The target is a Holliday junction resolvase from Nitrososphaerota: MSYKRGRRLEYEVRDLFASRGWLVVRAAGSKPVDLVCIKGGQAVLVECKYNDRPSHEELEKLSEVSRVSGAKVLLAVRPKYGRLRILDPWTREEYALL

The starting binder is a nanobody, numbered sequentially along its chain: QVQLQESGGGLVQAGGSLRLSCAASGTISSVIQMGWYRQAPGKEREFVATILSEDFTKYADSVKGRFTISRDNAKNTVYLQMNSLKPEDTAVYYCAVDAEDEDDDLYWGQGTQVTVSS

Predicted complex (target, then binder):
């Protein structure tokens, strides 16, 4: 998979959340996730995937992040041919961007 | 190449119980997570429950405390125990499977009708 496209996706998602008034921090080494987004006392943790899906192991790691943080964990997915989607990683329901 | 077979639907009176099952078969290398969705006539398909592992499950608010999802990993089978059923639970229930393969899409079953009469 292309590391450059994964990095570009992170910037795209950062810019999207920032355009909606979120403060966005890109986590060093993508730990615990790629982006930490903060607005109005709420935190949202975002993992980005370009043309890929999280494995069972990655979903387990995200579930632990959710449990420890108490924050909403989201998956930002861009397929090779398609639009960016922001999803709940487990239910696959699309998240209304706020 | 992946087949999902739901069973256990039917007609039940309000307050009753049903247990749905869904077995995944075919050329699946590994099942990541399994879930249940439902669609009532004239409505969009909605999330009901999902299971990543025996220690991690999620439920729609409308079914919490009444429905329990479980999974038999050896059989690639997911179950939905539905208790305290209400007429509002009437829908076609679909099994969905997220599997490791070349496709990014979920695999969907054909659906099983659940009808709750008052």

The site combines a helical stretch of the target (H56 to R67), a loop from D88 to E93, and R53 and P54 beside the strand residues L75, V77 and L87. The binder's CDR2 lies against the helix and W90, its framework meets T91, and its acidic CDR3 faces R53 and R92.

All structures and binding effects here are computed, not measured. Each round edits the parent, the best design so far.

## Round 1: F56T and E102K

Predicted affinity following F56T and E102K turns out higher. In CDR2, F56 rested against the target's S63 and W90, whereas the small, polar threonine hydrogen-bonds to E60. In CDR3, position 102 gains a backbone hydrogen bond to target R53, although the binder's K58 loses its salt bridge to D88. Either edit could be responsible, and both carry forward.

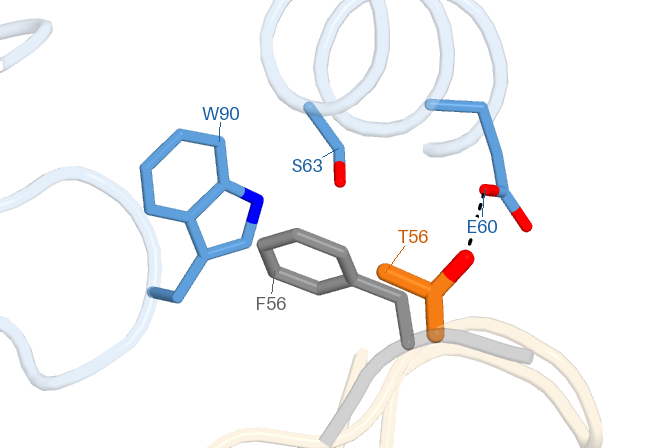
F56T beside the target's E60, S63 and W90, with the old side chain gray, the new one orange and target residues blue. Only one of the repeated predictions is pictured each time, with dashes for its possible hydrogen bonds; the discussion ignores those that don't recur across predictions.

## Round 2: L52P and A99M

The binder bearing L52P and A99M is predicted to engage the target far less tightly than the parent, with no reliable pose. Both positions made backbone hydrogen bonds, L52 to target H56 and A99 to R53. Proline lacks an amide hydrogen and constrains the backbone, so it may disrupt CDR2.

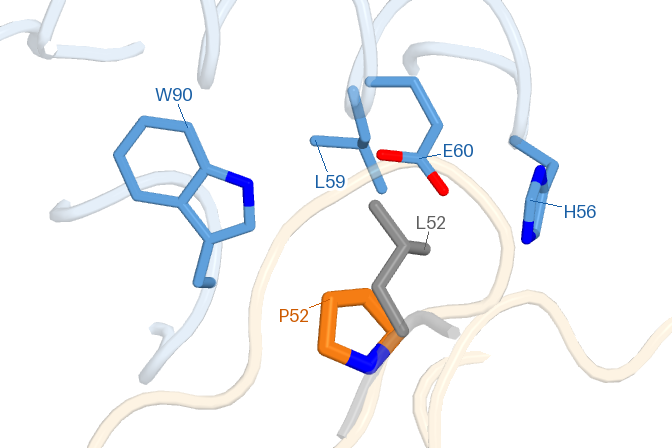
L52P laid onto the parent's pose, near target H56, L59, E60 and W90.

## Round 3: K58I and K102Q

K58I with K102Q is likely very detrimental to binding, and the complex cannot be modelled with confidence. In CDR2, K58 lay against target W90, which a shorter, branched isoleucine may reach poorly. K102 bonded through its backbone, so its contact says little about the effect of glutamine.

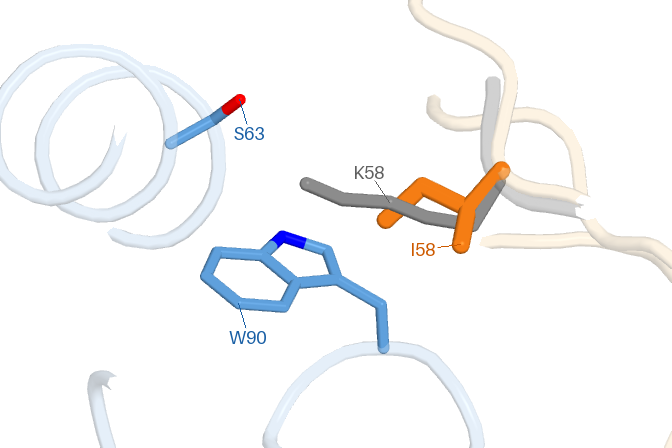
K58I laid onto the parent's pose, near target S63 and W90.

## Round 4: S53L

Computed affinity drops after S53L. This CDR2 serine hydrogen-bonded to target E60, which a leucine side chain cannot do. Leucine leans on H56 instead, and the binder's L52 loses its hold on that histidine, suggesting that bulk here shifts the loop.

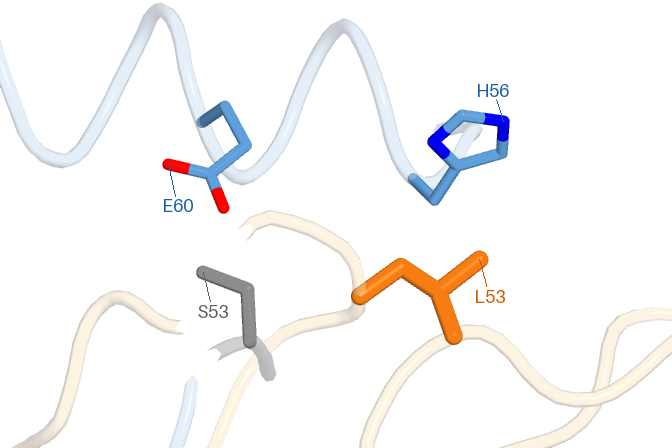
S53L with target H56 and E60.

## Round 5: I32E and E100I

With I32E and E100I, the binder is expected to hold the target much less tightly, and its placement is uncertain. I32 in CDR1 sat against target H56, while E100 in CDR3 only grazed R53. Putting a charge in place of the nonpolar contact is a plausible cause.

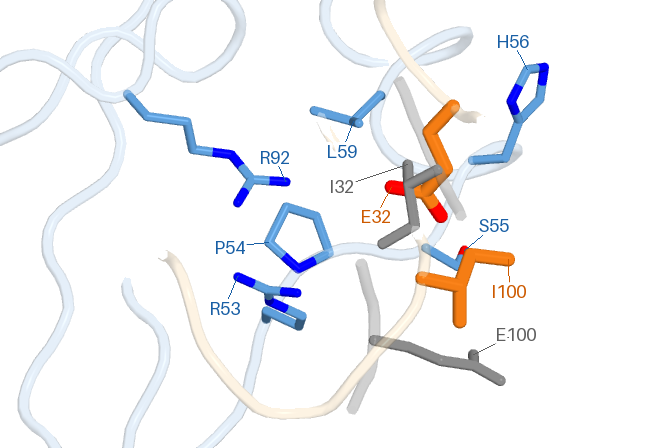
I32E and E100I among target R53, H56, L59 and R92.

## Round 6: T50S and S53G

T50S plus S53G probably does great harm to binding, as the prediction finds no dependable pose. T50 only brushed target W90 and T91, but S53 supplied a hydrogen bond to E60. Glycine removes that hydroxyl and may also loosen CDR2.

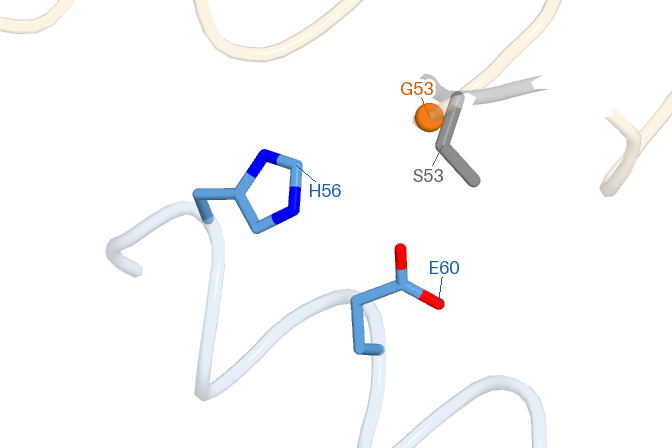
S53G near target H56 and E60.

## Round 7: I32P and Q33L

Predicted affinity following I32P and Q33L is far lower, with no trustworthy complex. In CDR1, I32 touched target H56, and Q33 both lay against W90 and hydrogen-bonded to the backbone of P89 and W90. Leucine cannot supply those bonds, and proline may distort the loop.

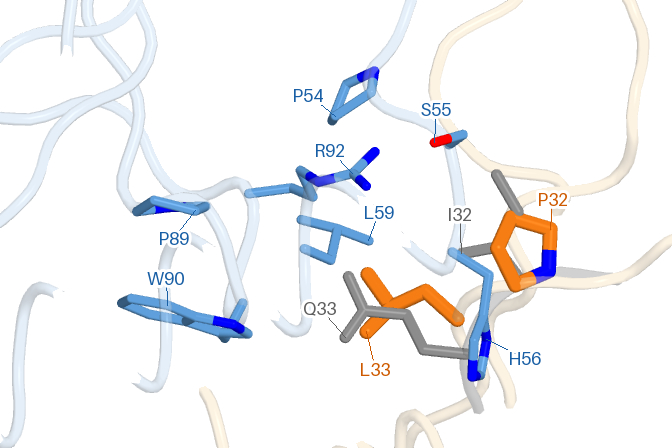
I32P and Q33L near target H56, P89 and W90.

## Round 8: K58L and A99L

The binder carrying K58L and A99L is modelled as binding much more weakly, again without a convincing pose. Leucines replace the lysine beside target W90 and the small alanine whose backbone bonded to R53. Both positions have featured in earlier setbacks, but always with another edit, so the cause stays open.

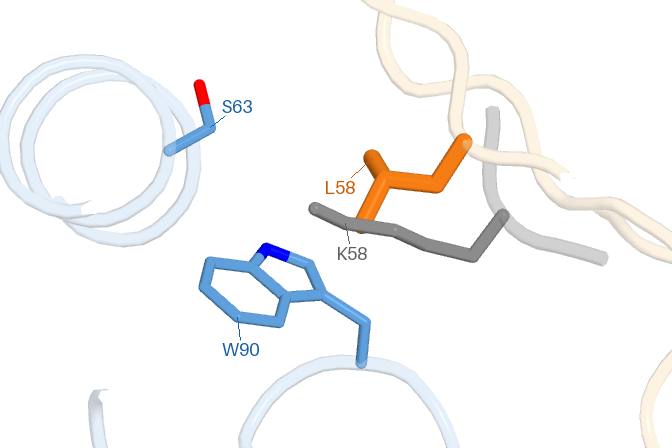
K58L near target S63 and W90.

## Round 9: D98V and K102R

D98V with K102R is expected to be highly unfavorable, and no pose can be trusted. D98 in CDR3 formed salt bridges with target R53 and R92, which valine cannot make. That seems a likelier cause than the conservative swap at 102, where the contact came from the backbone.

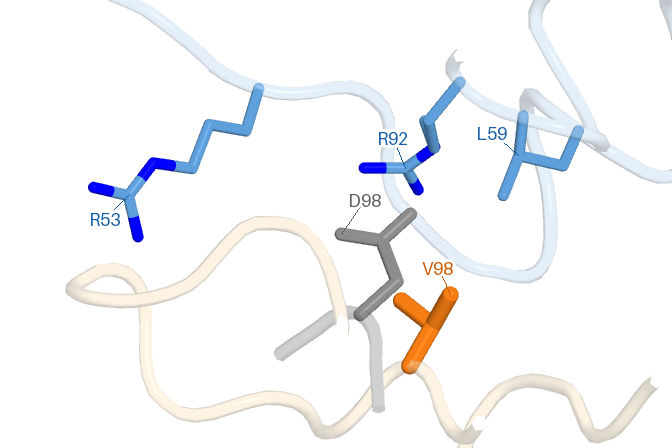
D98V with target R53, L59 and R92.

## Round 10: L106M

Predicted affinity after L106M is about unchanged. At the end of CDR3, methionine rests against target R92 as leucine did, so a similar nonpolar side chain appears to serve equally well. The parent keeps leucine.

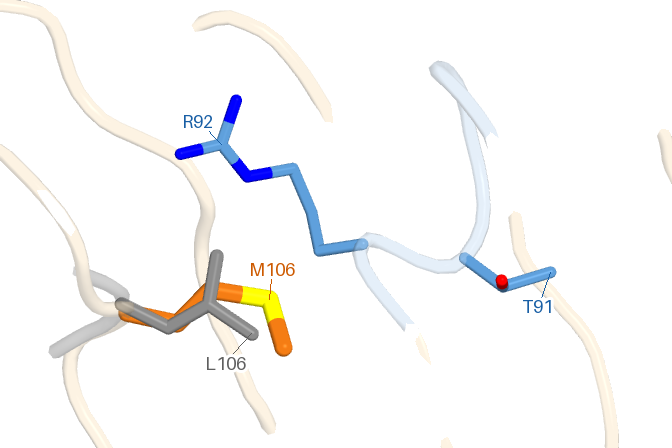
L106M beside target T91 and R92.

## Round 11: A99D and E100W

The binder with A99D and E100W is predicted to engage less tightly than the parent. Where E100 hardly reached the target, tryptophan contacts R53, P54, L75 and R92. However, position 99 loses its backbone bond to R53, and the binder's D98 its salt bridge to the same arginine. Those losses may outweigh the new packing.

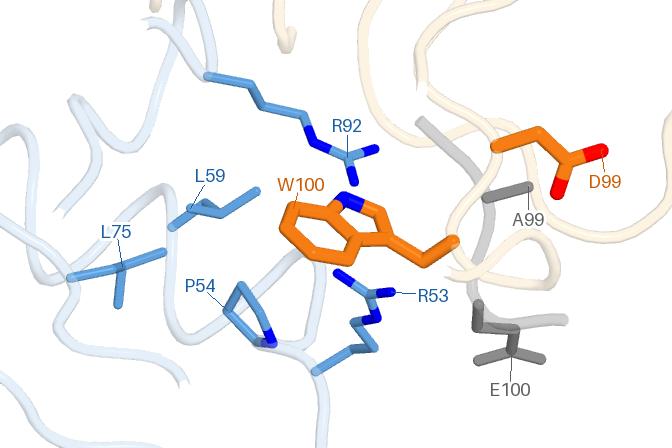
E100W and A99D with target R53, P54, L75 and R92.

## Round 12: D104W

D104W is likely beneficial for binding. This CDR3 aspartate touched target P79 and made backbone bonds to R85 and R92. Tryptophan keeps the bond to R92 and spreads across R53, P54, L75, V77, L87, P89 and R92. Covering this largely nonpolar patch with a broad ring apparently outweighs several lost hydrogen bonds. The edit joins the parent.

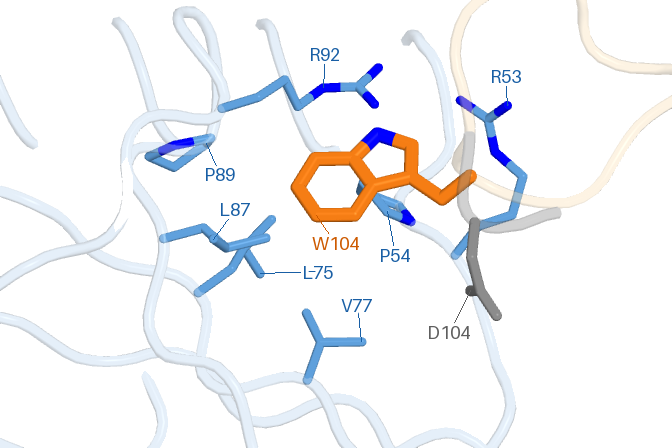
D104W, with the old binder laid onto the new pose, among target R53, P54, L75, V77, L87, P89 and R92.

## Round 13: L106R

Computed affinity falls sharply with L106R. Arginine keeps leucine's contact with target R92 and adds hydrogen bonds to the backbone of W90 and T91, but brings two positive charges together. The binder's D98 also loses its salt bridge to R53. Repulsion is a reasonable explanation, given that neutral methionine was tolerated.

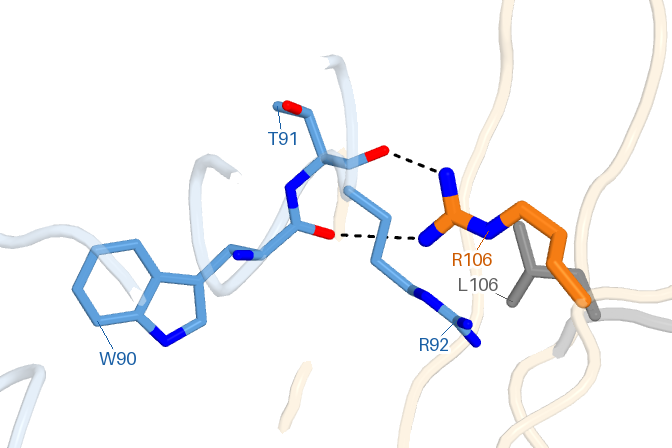
L106R with target W90, T91 and R92.

## Round 14: D98Q and E100Q

The binder bearing D98Q and E100Q is expected to bind far less tightly. Position 98 trades salt bridges with target R53 and R92 for a hydrogen bond to R92, while position 100 remains peripheral. Together with round 9, this suggests that the arginines need a negative partner.

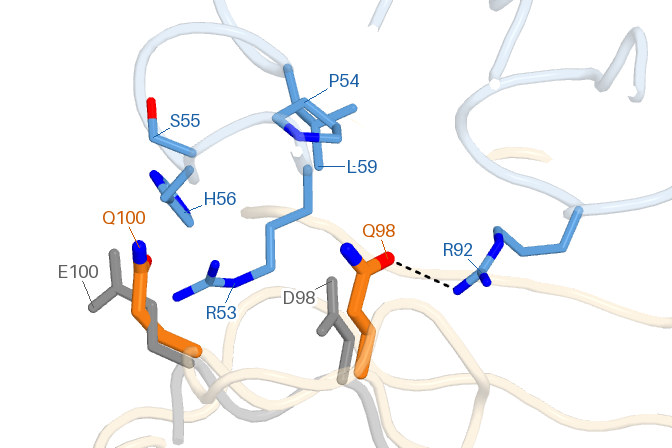
D98Q and E100Q near target R53, S55 and R92.

## Round 15: Q33N and D55G

Q33N with D55G is predicted to be strongly detrimental. The shorter asparagine scarcely reaches target W90, against which glutamine rested. Position 55 has no stable contact either way, but glycine may reshape CDR2: the binder's L52 leaves H56 and L59, and its E54 approaches the like-charged E60.

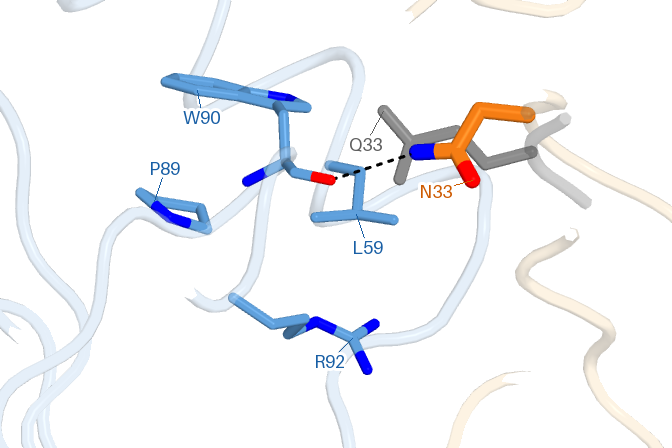
Q33N near target L59, P89, W90 and R92.

## Round 16: S53Y and E100V

Modelled affinity following S53Y and E100V is lower. Like leucine before it, tyrosine gives up the hydrogen bond to target E60 and settles against H56, while the binder's L52 loses that contact. Position 100 still only skims R53, so bulk at binder position 53 is the likelier problem.

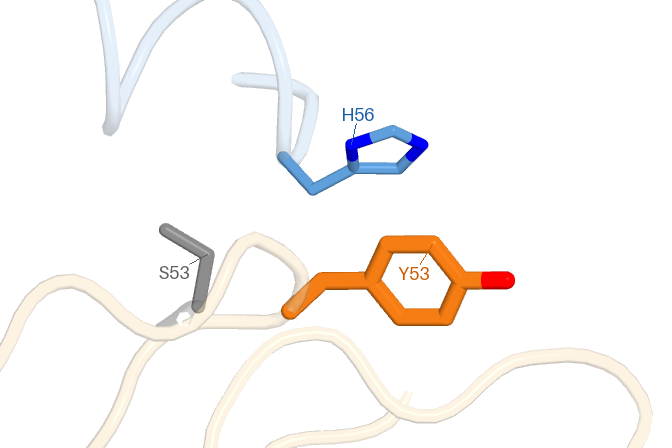
S53Y beside target H56, with the old binder laid onto the new pose.

## Round 17: T56F and D101T

The binder bearing T56F and D101T is predicted to engage more tightly than the parent. The restored phenylalanine exchanges threonine's bond to target E60 for contact with S63, S66, R67 and W90. In CDR3, position 101 had no lasting contact and now makes a backbone hydrogen bond to R53. The binder's S53 also lets go of E60, so that bond appears dispensable here. The gain cannot be divided between the edits, and both are kept.

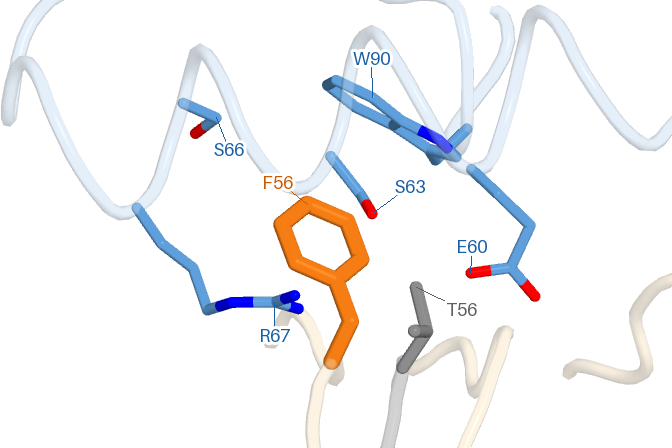
T56F with target E60, S63, S66, R67 and W90.

## Round 18: W104D

W104D is likely very damaging to binding. Aspartate retains the backbone bond to target R92 and forms a salt bridge with R85, but abandons the packing against R53, P54, L75, L87 and R92. This reversal of round 12 supports the inference that covering the patch matters more than pairing a charge nearby.

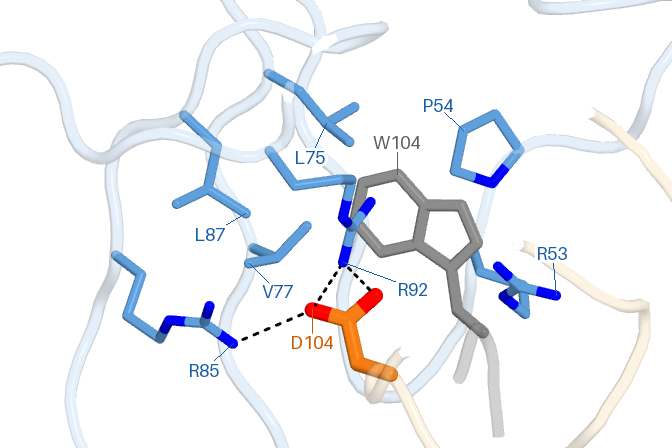
W104D among target R53, P54, L75, R85, L87 and R92.

## Round 19: K58N and L106Y

Predicted affinity after K58N and L106Y is lower. In this parent, K58 pairs with target D88 and lies along W90 and T91, whereas the short, neutral asparagine keeps only T91. Tyrosine preserves leucine's contact with R92, which makes the lost lysine the more plausible cause.

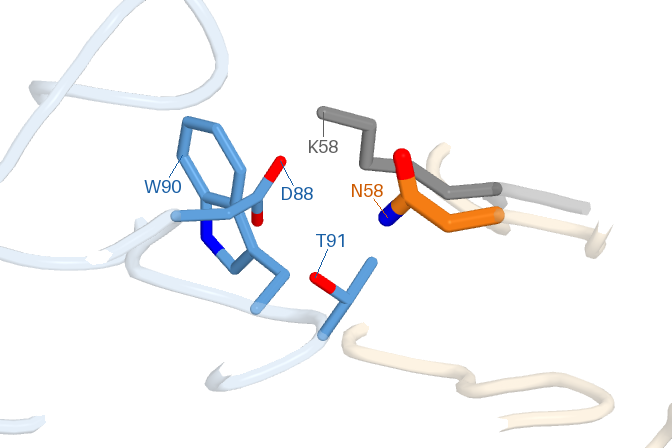
K58N with target D88, W90 and T91.

## What the target wants

The best design comes from round 17 and differs from the start by D101T, E102K and D104W. It is predicted to bind far better than the starting nanobody, with a confidently modelled interface.

Its sequence is: QVQLQESGGGLVQAGGSLRLSCAASGTISSVIQMGWYRQAPGKEREFVATILSEDFTKYADSVKGRFTISRDNAKNTVYLQMNSLKPEDTAVYYCAVDAETKDWDLYWGQGTQVTVSS

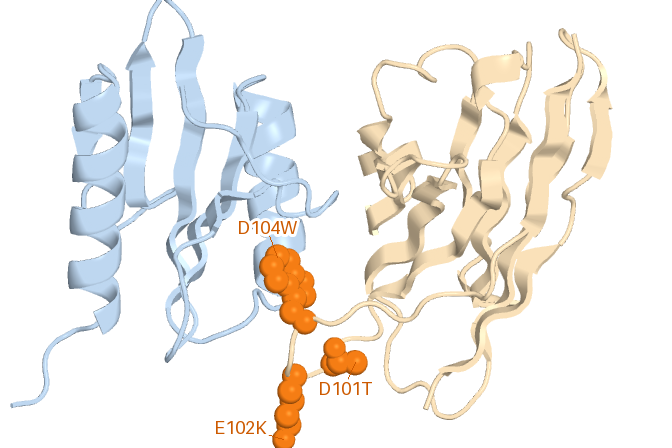
The final complex, with the target pale blue, the binder pale orange and side chains that differ from the start as orange spheres.

The predictions most clearly favor tryptophan at binder position 104, covering the target's P54, L75 and L87 between R53 and R92. They also favor an acidic residue at 98 to pair with those arginines, and leucine or methionine at 106 against R92.

Around target W90, the favored design has a long polar Q33, an aromatic F56 and a positive K58 that reaches D88. Nonpolar I32 and L52 meet the helix, while framework Y37 and F47 hold T91. Support for these choices is softer, since they were changed only in pairs or not at all.

The predictions argue against aspartate at binder position 104, positive charge at 106 and bulk at 53. More tentatively, they discourage neutralizing D98, replacing K58, shortening Q33, or putting proline at 32 or 52.